Side-chain changes in a minibinder against a dioxygenase subunit

The target was a bacterial protein containing an extradiol ring-cleavage dioxygenase class III subunit B domain.

Target sequence: MPGPPLTPLSRVWQFGEALRKACDEEAEKIAIVGTGGISHWPATPDSGKINEAWDRSFLDQLMQQDKDKLLSYIDEEVYAQAGQGGFEIRTLIAAAAAAKGKGDLQFYTAELPIFAVGCTVARFDISV

Starting minibinder: MEVYVASEEVLQEPAEERGKDSGVPALNPDDDEPPDGAVILGPMWFDEDGRLRLELDESFVDDPRMKRIMRRAAERALEIFDRLR

All structures and outcomes reported here were predicted by a structural model and remain unverified by experiment.

The first design combined Y4T and F46Y, and the predicted verdict was neutral. On the binder's first strand, Thr4 gave up packing against target Ala31 and Val33 but kept the backbone hydrogen bonds to Ile32 and Gly34, which may have mattered more. Tyr46 exchanged packing on target Arg11 for a hydrogen bond. The starting sequence remained the running best.

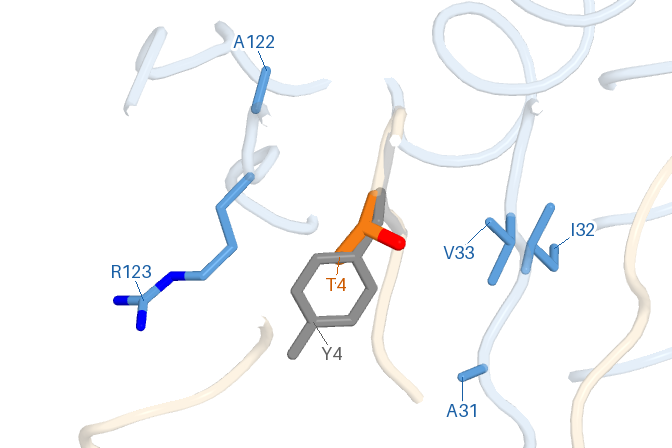
Y4T near target Ala31, Val33 and Arg123, with the old side chain gray, the new one orange and target residues blue. Dashes in these pictures mark polar contacts in a single prediction; the description keeps to bonds found in a majority of the models.

The variant with R65Y and I80Q was predicted to lose affinity. Both changes lay in the binder's second helix. Tyr65 replaced a salt bridge to target Glu28 with a hydrogen bond and packing. Ile80 had covered target Ala18, Lys21 and Ala22, whereas polar Gln80 reached only Ala18, suggesting a poorer match to this helical surface.

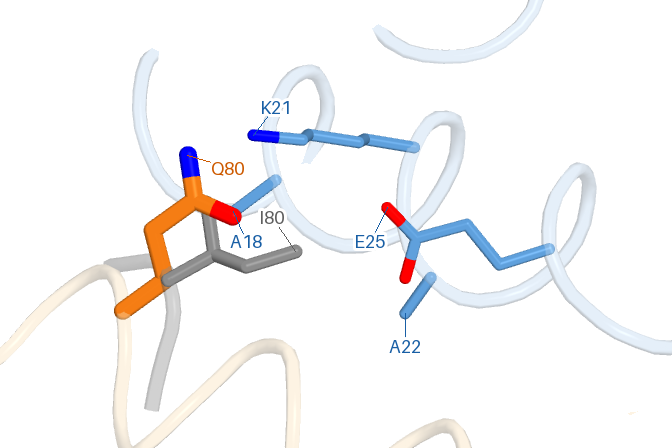
I80Q beside target Ala18, Lys21 and Ala22.

Given E9I and R76L, the binder was expected to bind less well. Ile9 packed against target Phe115, as the glutamate had. Leu76 lay against target Ala18, Lys21 and Ala22 but could not reproduce the arginine's salt bridge to Glu25, a plausible source of the loss.

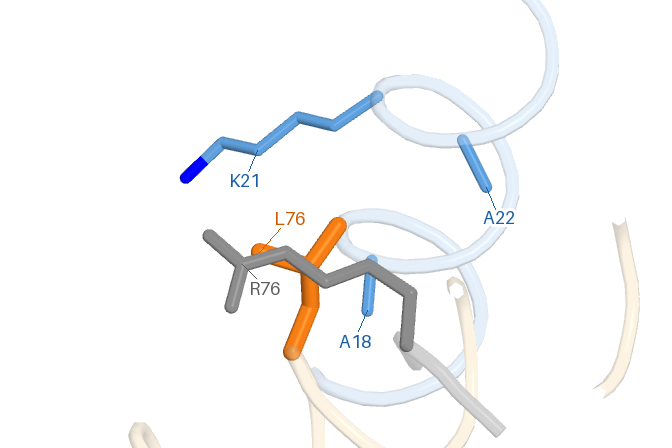
R76L near target Ala18, Lys21 and Ala22, with the old binder overlaid on the new pose.

With I40A and A77V, the modelled hold on the target was looser, and the binder could not be placed reliably. Ile40, on the second strand, had rested on target Val33, and Ala77 had faced target Phe15 and Leu19. Lost packing at the first site or crowding at the second could have been responsible.

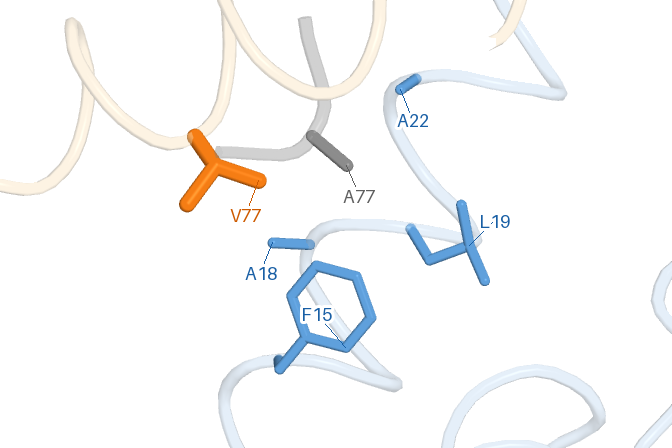
A77V near target Phe15 and Leu19, with the variant overlaid on the earlier pose.

For E8I with A73L, the predicted verdict was a gain. Glu8 and Ala73, one in each binder helix, had only grazed the target. Ile8 now packed against target Thr35, and Leu73 against Cys23, Glu26 and Ile30. The larger nonpolar surfaces probably filled unused space, although their contributions were not separated. This design became the running best.

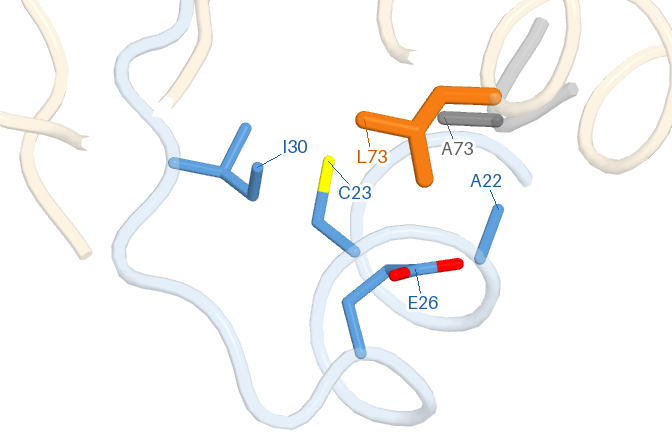
A73L among target Cys23, Glu26 and Ile30.

The R76W and R85Q variant was predicted to lose much of its affinity and had no dependable binding pose. Glutamine removed a positive charge from the binder's terminus near target Arg11, which seemed unlikely to hurt. Tryptophan, like leucine earlier, could not form the salt bridge to target Glu25, and its bulk may have added to the cost.

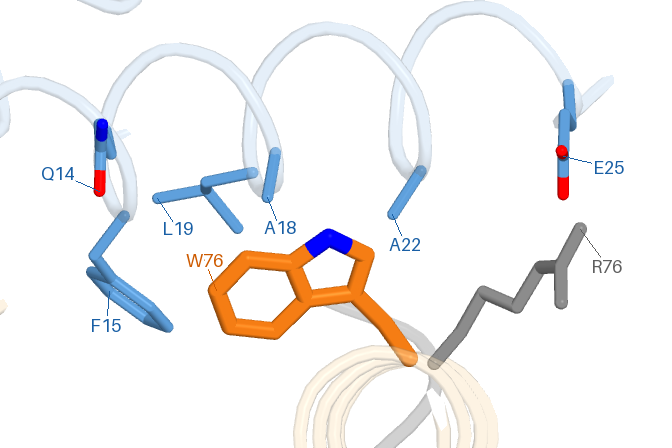
R76W near target Ala22 and Glu25, with the variant overlaid on the earlier pose.

When given F46E and R85Q, the binder was expected to bind better. Phe46 had packed on target Thr7, Pro8 and Arg11; Glu46 let go of Pro8 but formed a salt bridge with Arg11. Gln85 hydrogen-bonded to target Gln14, and binder Gly50 gained a backbone hydrogen bond to Arg11. Adding an opposite charge and removing a like one plausibly suited this arginine. Both changes entered the running best, which also implicated Trp76 in the preceding loss.

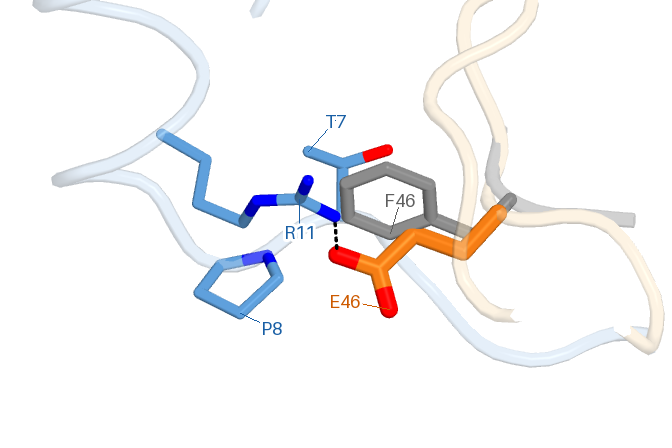
F46E beside target Thr7, Pro8 and Arg11.

The changes E33A and E46L loosened the predicted hold. Ala33 lost a loop backbone hydrogen bond to target Lys29, and Leu46 touched only target Thr7. The salt bridge to Arg11 disappeared along with the hydrogen bonds from binder Gly50 and Gln85, suggesting that Glu46 supported a small polar network.

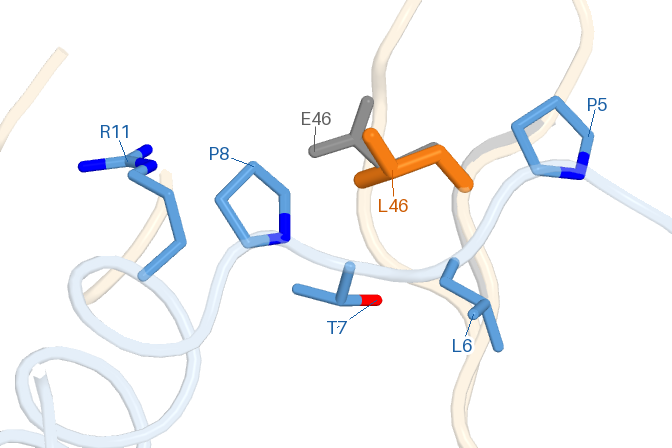
E46L beside target Thr7 and Arg11.

M1K and L41Y were assessed together, with a large predicted loss as the verdict. Met1 had packed against target Arg20, Cys23 and Ile32; Lys1 kept only Cys23 of these and turned toward Glu26, Glu28 and Ile30. Tyr41 added contact with target Phe15 but lost the backbone hydrogen bonds to Val33 and Thr35, perhaps because its ring displaced the strand.

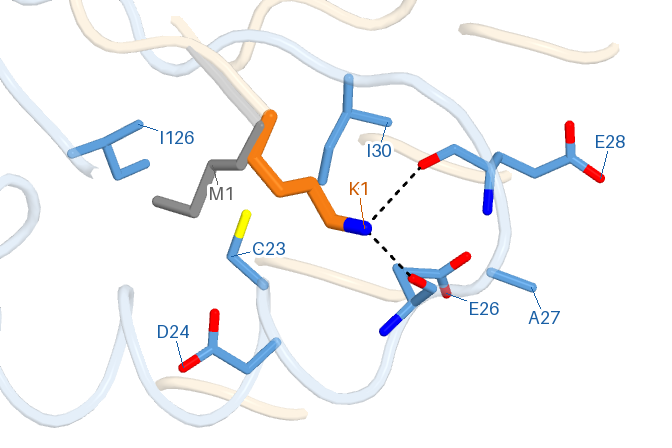
M1K near target Cys23, Glu26, Glu28 and Ile30.

The design carrying L11F and E46F was predicted to lose affinity sharply. Phe11 packed on target Val33 and Thr35, which the leucine had scarcely reached. Phe46 recovered its original contacts, but the salt bridge to target Arg11 and the two neighbouring hydrogen bonds vanished again. Added aromatic packing apparently did not compensate, and Phe11 may have carried its own cost.

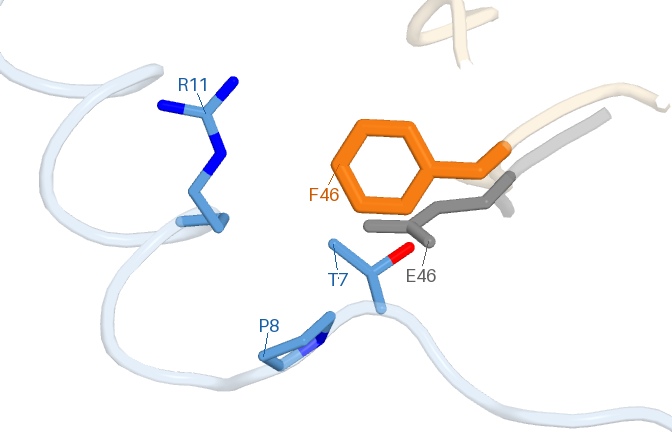
E46F beside target Thr7, Pro8 and Arg11.

Supplied with A38L and M44I, the binder was expected to bind more strongly. Leu38, like the alanine, only brushed target Ala31, while Ile44 kept target Phe15 but lost Val12 and Arg90. These contacts did not explain the gain. Branched isoleucine may have steadied the second strand, where Leu41 newly packed on target Gly34 and Glu46 hydrogen-bonded to Thr7. This design became the running best.

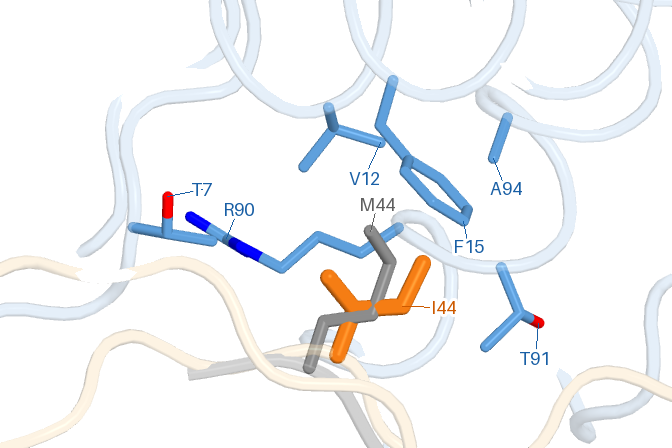
M44I near target Val12, Phe15 and Arg90.

After P35A and S59E, the modelled hold was neither tighter nor looser. Ala35 kept target Lys29 but lost Ala31, and binder position 59 made no lasting contact as either residue. Both loop sites appeared tolerant, and the running best was retained.

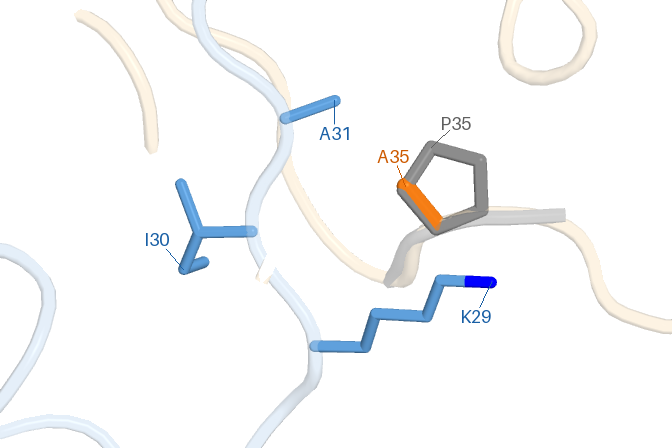
P35A beside target Lys29 and Ala31.

The predicted verdict on N28E with I44Y was a large loss. Binder position 28 had no stable target partner before or after. Tyr44 left target Phe15 for Glu88, and binder Glu46 and Gln85 lost their bonds to Arg11 and Gln14. The ring was probably too bulky for a site that had accepted methionine and isoleucine.

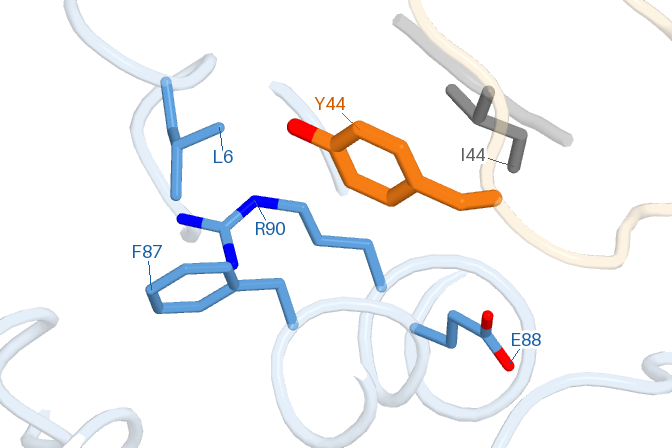
I44Y near target Glu88 and Arg90, with the old binder overlaid on the new pose.

The E2H and V5D variant was predicted to keep roughly the affinity of the running best, but in a shifted pose. His2 lost the salt bridge to target Lys29 and the backbone pairing with Ile30 and Ile32. Asp5 left target Leu92, Ala122 and Phe124 for Val117, near the like charge of Glu88. Binder Ile8 and Glu9 formed new backbone bonds to target Gly34 and Ala122, so the tie may have reflected rearrangement more than tolerance. Neither change was kept.

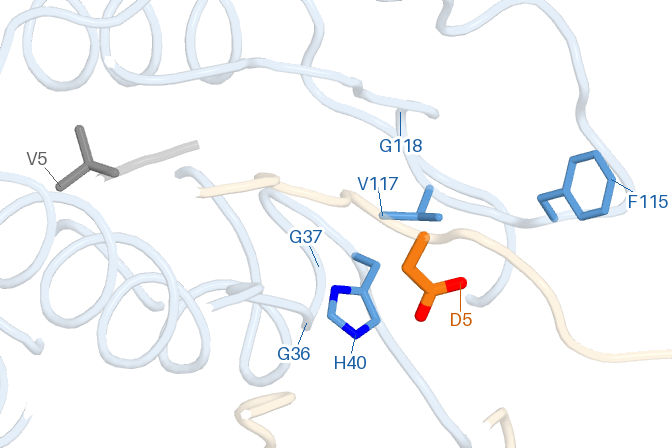
V5D near target Phe115 and Val117, with the old binder overlaid on the new pose.

Given M1R and F81Y, the binder was expected to bind more weakly. Tyr81 preserved the phenylalanine's contacts with target Arg11, Gln14 and Phe15. Arg1 gained a salt bridge to target Asp24 and hydrogen bonds to the nearby backbone but, like lysine, abandoned Arg20 and Ile32. Methionine's nonpolar packing was possibly worth more than these polar contacts.

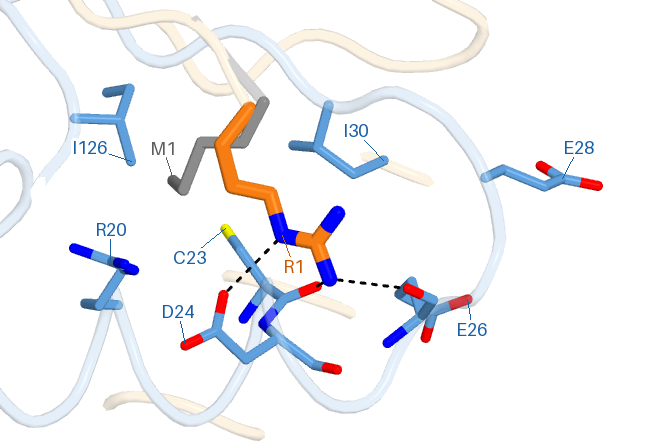
M1R near target Arg20, Cys23, Asp24 and Glu26.

With G42A and R72Y, the computed hold slackened. Ala42 added no real packing near target Thr91. Tyr72 hardly reached target Glu26, with which the arginine had formed a salt bridge, and binder Leu73 also lost that residue. The missing charge pair was a likely contributor.

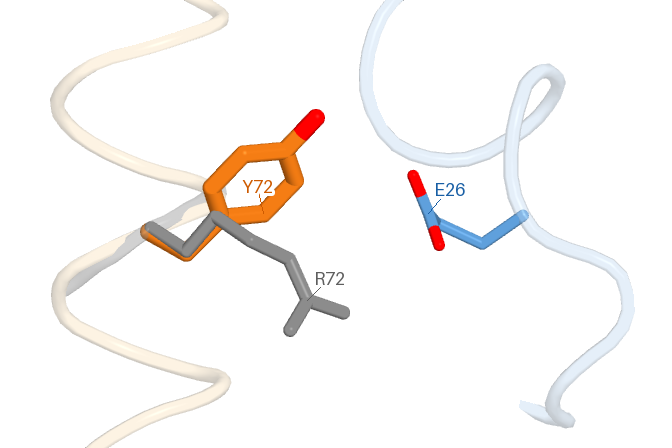
R72Y beside target Glu26.

For E33K with L41V, the verdict was a predicted loss. Lys33 kept the backbone hydrogen bond to target Lys29, though it reversed the local charge. Val41 still paired with target Val33 and touched Thr91, but lost packing on Leu19, Ile32 and Gly34 and the hydrogen bond to Thr35. Valine seemed too short where tyrosine had seemed too large.

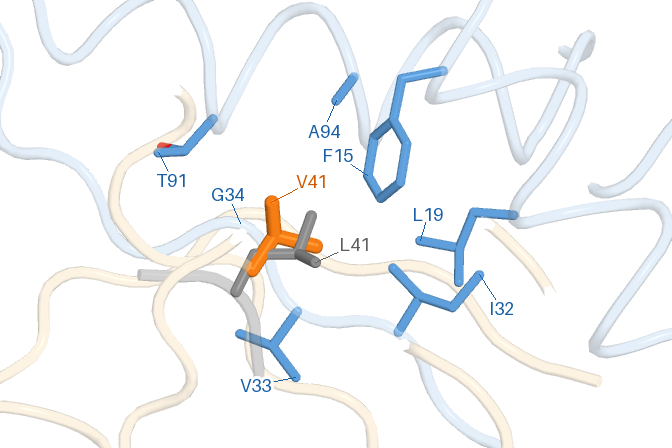
L41V among target Leu19, Ile32, Val33 and Thr91.

The best design overall carried E8I, A38L, M44I, F46E, A73L and R85Q. It was predicted to bind far better than the starting design, with a confidently modelled interface.

Final minibinder: MEVYVASIEVLQEPAEERGKDSGVPALNPDDDEPPDGLVILGPIWEDEDGRLRLELDESFVDDPRMKRIMRRLAERALEIFDRLQ

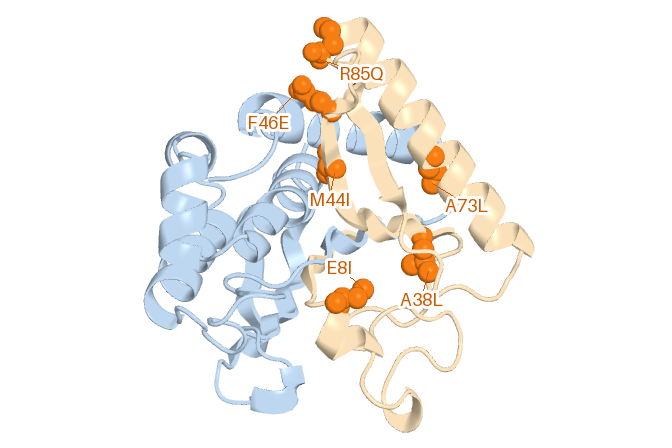
The final complex, with the target pale blue, the binder pale orange and side chains that differ from the start as orange spheres.

Taken together, the predictions favored a binder whose strands paired with the target's backbone from Lys29 to Thr35 and from Thr120 to Phe124, with nonpolar Met1, Val3 and Val5 packed alongside. Target Phe15 and Leu19 were best covered by closely fitting hydrophobic residues: binder Leu41, Ile44, Leu52, Leu54, Ala77, Leu78 and Phe81. Binder Ile8, Leu73 and Ile80 extended this packing. Because changes were made in pairs, each individual preference remained an inference.

At the margins, the predictions favored complementary polar groups: binder Glu46 against target Arg11, neutral Gln85 beside Gln14, and Arg72 and Arg76 against Glu26 and Glu25. They disfavored trading those salt bridges for hydrophobic contact, placing a positive side chain at binder position 1, introducing tyrosine at 41 or 44, and shortening Leu41.